# Minibinder mutations against a LIC12192 family protein

The target is a bacterial sporadic carbohydrate cluster protein of the LIC12192 family.

Target sequence: MQIMARGYIASGEFNGYRAPQHLQNQVVKAYCDSNKLNFVLSRAEYWINGSTQCQLWAALNEGFKHIVFFSLWQLPQDDSERDSVYNHCKSRGIMLHFAVERMSTDSTENSIKDLEVLIKTNLMVLEYKNDNYLESLQKLI

Starting binder: SIKFPDPGSPGYGLLLILYSLFSDSGNPELTEIFEKVKEIVESSGKEYTIEEISDLIRDEMLKHALKRQ

Folding the sequences together gives this model.
């Protein structure tokens, strides 16, 4: 049985990273091959930061049960937008996959918790690297 | 270069992301923090969850940040 997976990539920058689209597709396809998913040509988002990510939402509404991002950093940066994606996936049985990180989530509460811990830890390290960490801690305390 | 843990172990994805963030930075504080967390995890014999590893990183970063004041 062939299980179809919609690829998702970005032409512009995502969280300070950039990669050519053909390289992103090669990585996504390799992930799909390794996970017995039949890769469907990616939708490409031009902007991640400060956008509605209309190509992501188009992919989420196509009926695929598997969406394969090049990287978890292509998820919405806004917490509430990311929650909207998770809720949409949960209600429709959509699995999210992240090819670079070799991770997936079935959008259950436990798998979302682990993914969110990973995202927030990475952001915490980035803030420390940029010498903003004490300022960020003051806001949390 | 930093040696990654085996794929599929707890924290692999976290360490991969952290490696990509600081491997080219040359930031000795982050390297020291990462190595200390790795030492704690390896010496304990305990299998850590992703959340527990995140807590260790936060605690070490806080210690270093407070020393800079």
């Amino acid at each position: 049985m062939q299980i179809m997976a919609r690829g998702y990539i970005a032409s512009g920058e995502f969280n300070g990273y950039r990669a050519p689209q053909h390289l992103q597709n090669q990585v996504v396809k390799a992930y799909c091959d390794s996970n017995k998913l039949n890769f469907v040509l990616s939708r490409a988002e031009y902007w991640i930061n400060g956008s509605t990510q209309c190509q992501l939402w188009a992919a989420l509404n196509e009926g695929f049960k598997h969406i394969v991002f090049f990287s978890l950093w292509q998820l919405p940066q806004d917490d509430s937008e990311r929650d909207s994606v998770y809720n949409h996936c949960k209600s429709r049985g959509i699995m999210l996959h992240f090819a670079v990180e070799r991770m997936s989530t079935d959008s259950t509460e436990n798998s979302i918790k682990d993914l969110e811990v990973l995202i927030k830890t990475n952001l915490m390290v980035l803030e420390y690297k940029n010498d903003n960490y004490l300022e960020s801690l003051q806001k949390l305390i | 270069s930093i040696k990654f843990p085996d794929p599929g172990s707890p924290g692999y994805g976290l360490l991969l992301i952290l490696y990509s963030l600081f491997s080219d930075s040359g930031n000795p504080e982050l390297t020291e923090i990462f190595e200390k967390v790795k030492e704690i995890v390896e010496s304990s014999g305990k299998e850590y969850t992703i959340e527990e590893i995140s807590d260790l990183i936060r605690d070490e970063m806080l210690k270093h940040a407070l020393k800079r004041q």

All structures here are computer models, and every effect on binding is predicted from them rather than measured.

## The binder's helices and N-terminal loop

Trial 1 makes L30Q and I33F in binder helix 2, and predicted affinity is lower. Neither the starting design nor the variant can be placed reliably on the target, so contacts offer no explanation. The starting design remains the parent, the best so far, on which each trial builds.

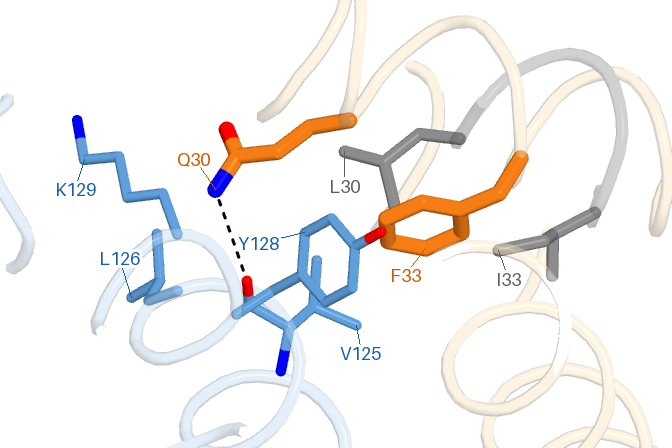
L30Q and I33F near target V125, L126, Y128 and K129, with old side chains gray, new ones orange and target residues blue. These views use one predicted model apiece and draw its polar contacts as dashes; the description keeps to bonds found in a majority of the models.

Trial 2 pairs L30I in helix 2 with M61F in helix 3 and comes out behind in the prediction. Both positions stay hydrophobic but change shape. With placement still uncertain, the cause is unclear.

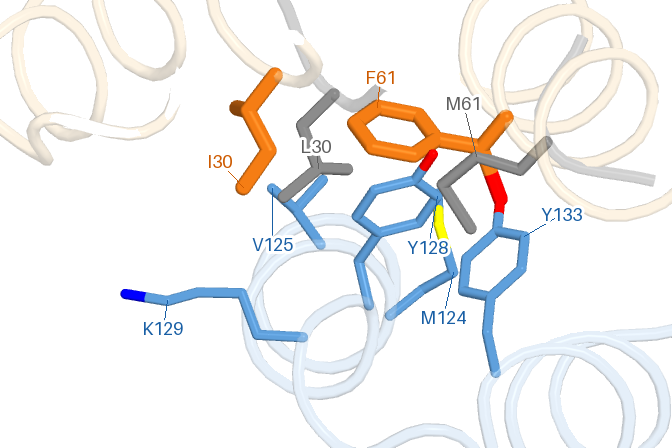
L30I and M61F near target M124, V125, Y128, K129 and Y133.

In trial 3, P5E in the N-terminal loop is predicted to boost binding. The binder now has a well-defined position, with E5 resting against target R102 and forming a backbone-to-backbone hydrogen bond with it. Removing proline's rigid ring may let the loop settle against this target strand. This variant becomes the parent.

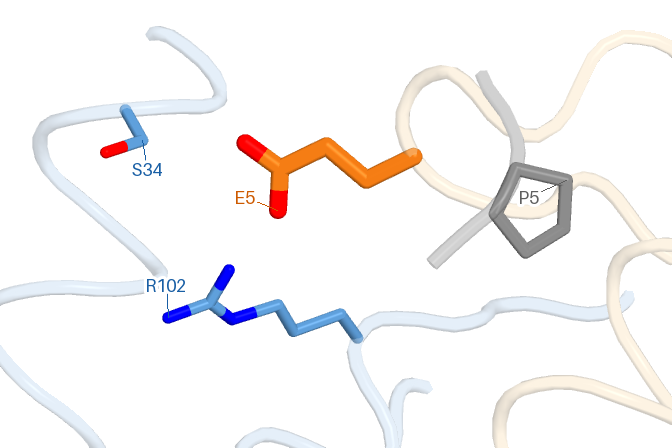
P5E near target S34 and R102, with the old binder laid onto the new pose.

## Helix 3 and helix 1

Trial 4 combines I57D and L66A in helix 3, and predicted affinity is much lower. In the parent, I57 grazes target T121, M124 and V125, while L66 brushes target L134. The variant has no dependable placement. A charge beside that largely nonpolar patch could be costly, though L66A may contribute.

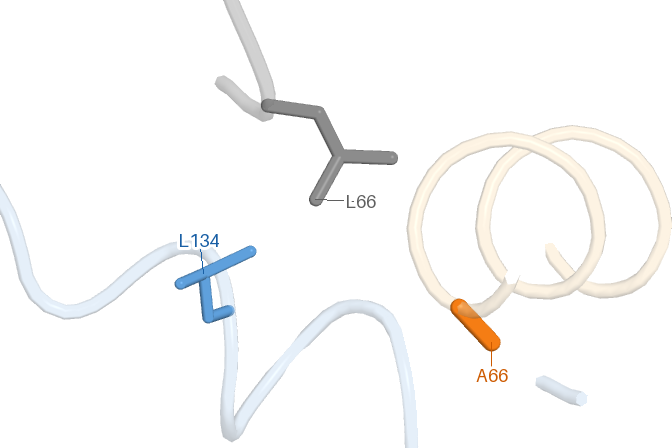
L66A near target L134, with the variant laid onto the parent's pose.

Trial 5, I50E with S54T in helix 3, is predicted to be strongly deleterious. The parent's I50 lies against target D114 and V117, and its S54 hydrogen-bonds to target T121. The variant's position is uncertain. Glutamate might repel D114, or threonine's methyl might crowd T121; the trial cannot separate these.

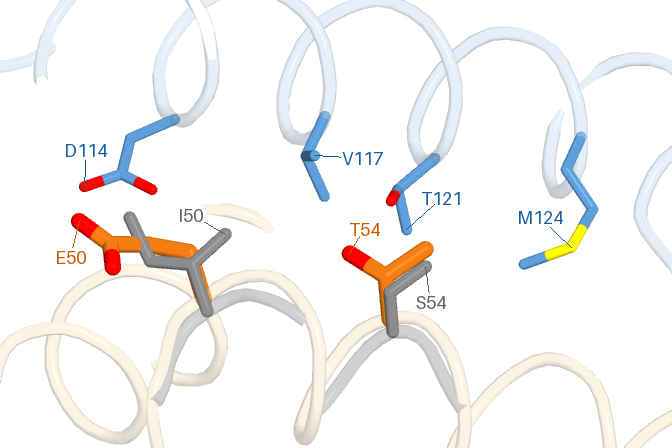
I50E and S54T near target D114, V117, T121 and M124, with the variant laid onto the parent's pose.

In trial 6, R58W and L62A in helix 3 are expected to hurt. The parent's R58 meets target M124 and its L62 meets target L137, but the variant cannot be placed securely. Either tryptophan's bulk or the loss of leucine's nonpolar surface could be responsible.

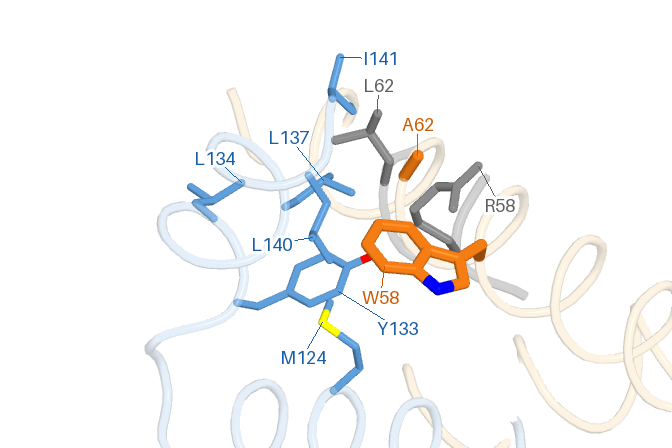
R58W and L62A near target M124, Y133, L134 and L137.

Trial 7 introduces L14S in helix 1 and Q69N at the C-terminus, which together are predicted to diminish binding. The parent's L14 sits against target L118, whereas Q69 only skims target L134. The variant's binding mode is unresolved. Losing the leucine contact seems the likelier cause, although neither mutation is tested alone.

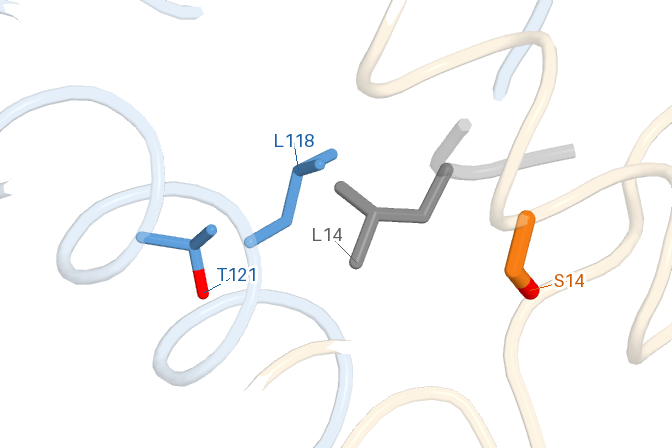
L14S near target L118 and T121.

Trial 8 tests R58E in helix 3, and it is predicted to be neutral. Glutamate touches target M124 just as arginine does. This contact probably relies on the side chain's aliphatic stem more than its charge. The parent keeps R58.

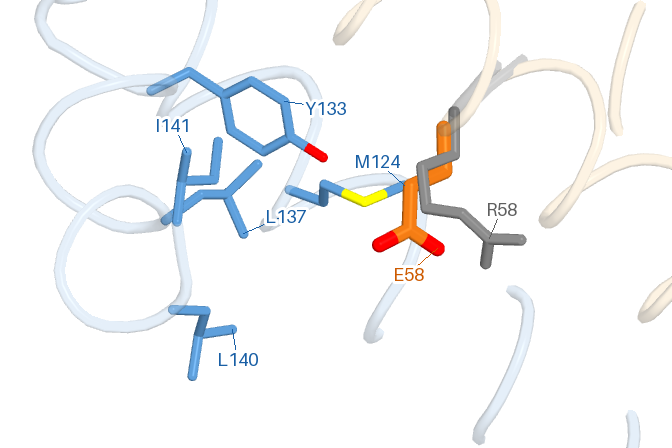
R58E near target M124, Y133, L137, L140 and I141.

## Around target Y128, R102 and T121

With E29M in helix 2, trial 9 has lower predicted affinity. The parent's E29 both leans on target Y128 and hydrogen-bonds to it, while the variant has no reliable placement. Methionine offers similar length but is a poor hydrogen-bond partner, suggesting that the polar tip matters.

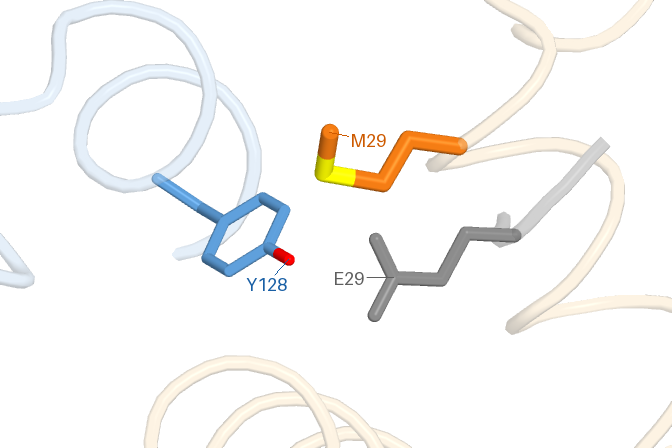
E29M near target Y128.

Trial 10 makes E5Q in the N-terminal loop, leaving predicted affinity about the same. Glutamine still rests against target R102, although the backbone hydrogen bond is absent from this model. Apparently neither that bond nor the negative charge is essential. E5 stays.

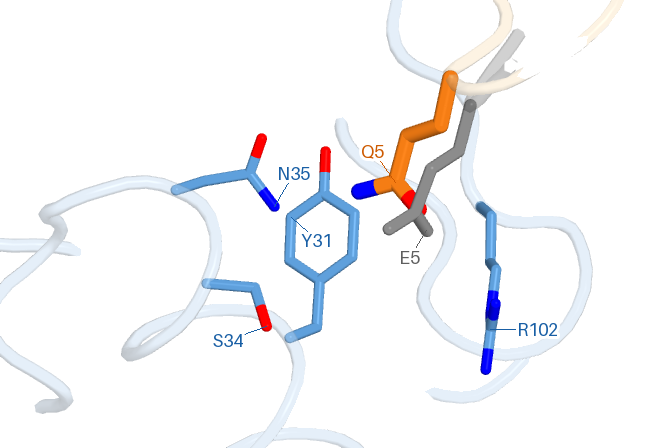
E5Q near target Y31, S34, N35 and R102.

In trial 11, S54G in helix 3 is predicted to be deleterious. The parent's serine nestles against target T121 and hydrogen-bonds to it; with glycine, the binder's position becomes uncertain. Glycine lacks the hydroxyl and tends to loosen helices, and either could explain the decline.

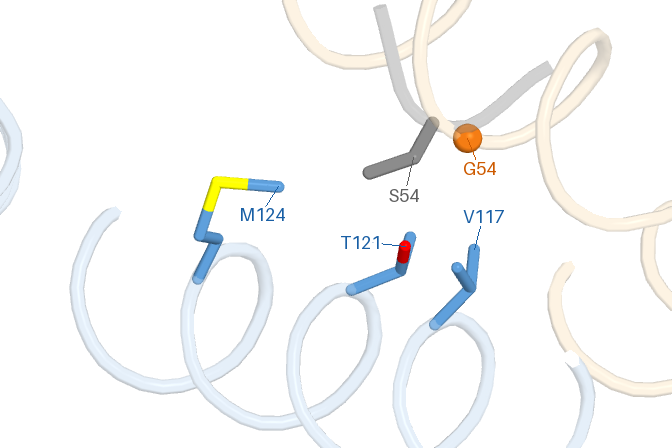
S54G near target V117, T121 and M124.

Trial 12 joins I57T and R68V in helix 3 and comes out far behind in the prediction. The parent's I57 lightly touches target T121, M124 and V125, and its R68 forms a salt bridge with target D131, which valine cannot make. The variant is not dependably placed. As in trial 4, a more polar residue 57 accompanies a large drop, but a second mutation again clouds the cause.

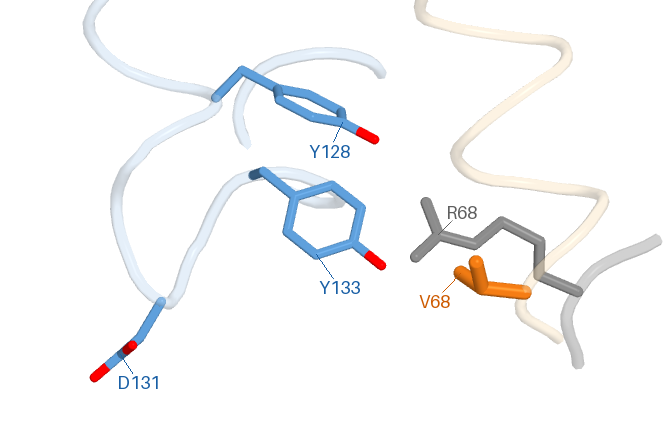
R68V near target Y128, D131 and Y133.

Trial 13, L30W in helix 2 with A65F in helix 3, is predicted to diminish binding. The parent's L30 fits against target V125, Y128 and K129, while A65 just reaches target Y128, Y133 and L134. No clear binding mode emerges for the variant. Either aromatic ring may be too large for its space.

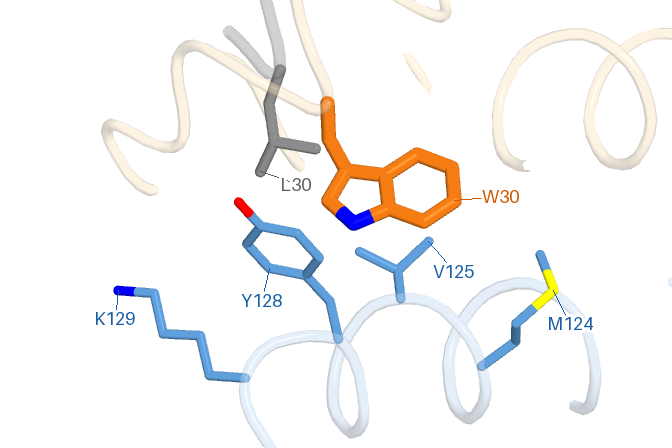
L30W near target M124, V125, Y128 and K129.

## The N-terminal loop and helix 3

In trial 14, I2Y in the N-terminal loop is expected to hurt. The parent's I2 tucks against target M103, S111, D114 and L115, whereas the variant cannot be positioned with confidence. This site may suit a compact aliphatic side chain better than a long ring with a polar tip.

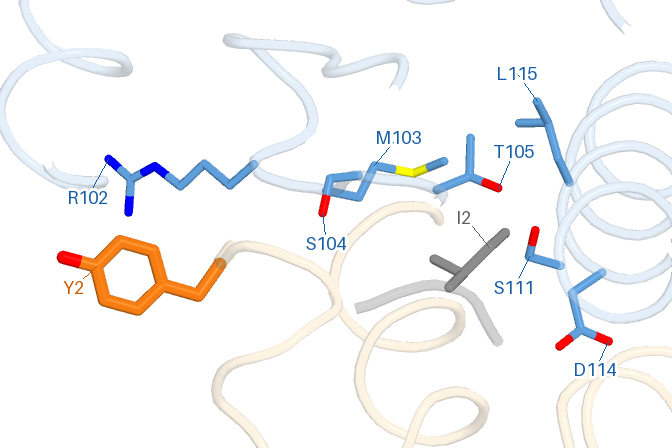
I2Y near target M103, S111, D114 and L115, with the variant laid onto the parent's pose.

Trial 15 makes M61V in helix 3, and predicted affinity is lower. The parent's methionine spans target M124, V125 and Y128; the variant's placement is doubtful. Valine is probably too short to cover this patch, and its branching is less favorable in a helix.

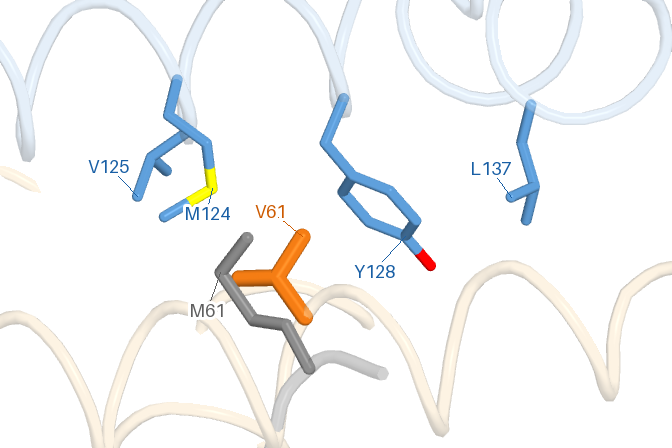
M61V near target M124, V125, Y128 and L137.

Trial 16 combines I2L and K3R in the N-terminal loop and is predicted to be beneficial. L2 keeps isoleucine's contacts with target M103, D114 and L115 but trades target S111 for T105. R3 retains lysine's backbone hydrogen bond with target S104. Leucine may fit the site better, though neither mutation can be credited alone. Both pass into the new parent.

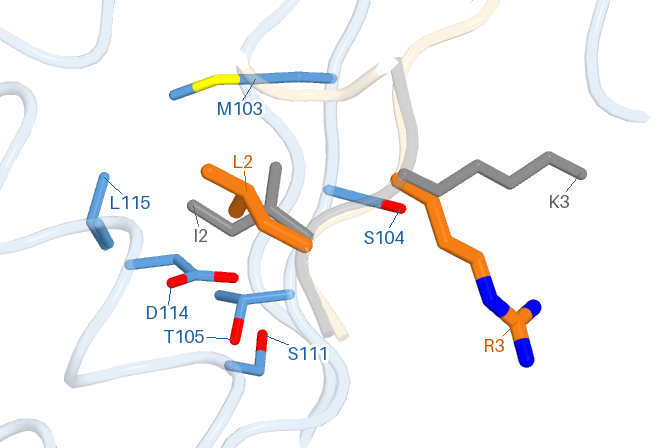
I2L and K3R near target M103, S104, T105, S111, D114 and L115.

In trial 17, E5P restores the loop's original proline and comes out behind in the prediction. In this parent, E5 touches target Y31 and R102, hydrogen-bonds to target N35 and pairs with the R102 backbone. Proline keeps only side-by-side contact with R102. Binder S1 and L2 gain backbone hydrogen bonds to target D106 and S111, and binder I17 shifts from target E101 to M103, evidently without compensating. Since glutamine was tolerated earlier, proline's short, rigid ring is the likely problem.

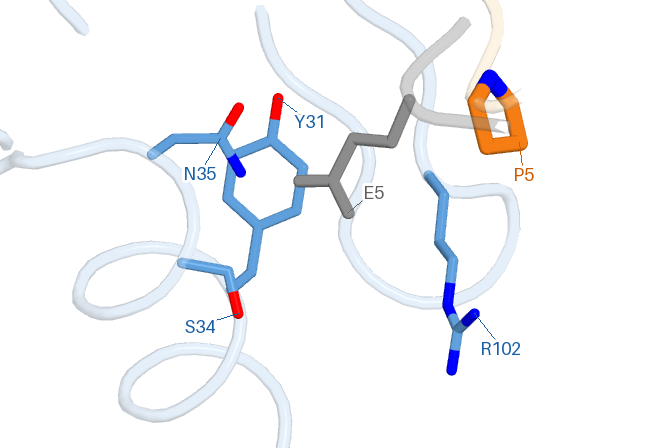
E5P near target Y31, S34, N35 and R102.

Trial 18 makes I50P in helix 3, and predicted affinity is much higher. Proline meets target D114 and V117 just as isoleucine does, so local contacts do not explain the gain. The differences lie in helix 1, where binder L14 now reaches target V117, and binder I17 and L18 reach target L118. Proline is often comfortable at the start of a helix, and here it may let the bundle seat more closely. The mutation is kept.

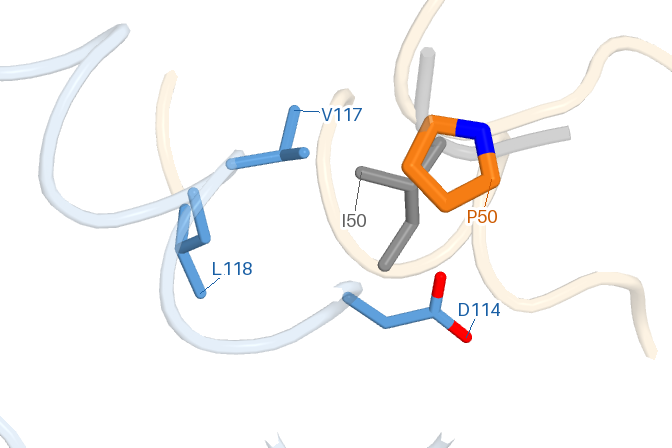
I50P near target D114, V117 and L118.

## The whole interface

The best design overall carries I2L, K3R, P5E and I50P. It is predicted to bind far better than the starting design, with a confidently modelled interface.

Final binder: SLRFEDPGSPGYGLLLILYSLFSDSGNPELTEIFEKVKEIVESSGKEYTPEEISDLIRDEMLKHALKRQ

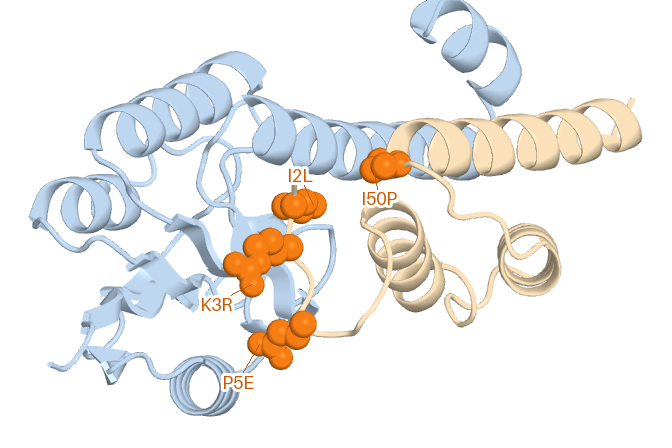
The final complex, with the target pale blue, the binder pale orange and side chains that differ from the start as orange spheres.

The predictions favor an N-terminal loop running along the target strand from R102 to T105, with backbone hydrogen bonds at binder positions 3 and 5. Position 2 suits an aliphatic residue such as leucine rather than tyrosine. Position 5 accepts glutamate or glutamine in preference to proline; in the final model, E5 also forms a salt bridge with target R102.

Along the target helix from D114 to Y128, the models favor proline at binder position 50 and a long, flexible methionine at 61. Binder L14, I17, L18, F22, L30 and I57 supply further nonpolar surface, though the evidence for keeping them comes from contacts or paired mutations. Polar partners belong at binder E29, for target Y128, and S54, for target T121. The salt bridge from binder R68 to target D131 is plausibly useful, while position 58 tolerates either charge.

The predictions argue against shortening M61 or removing the hydrogen-bonding groups at 29 and 54. More tentatively, they discourage polar residues at 14 and 57, an acid at 50, and bulky aromatics at 30, 58 and 65.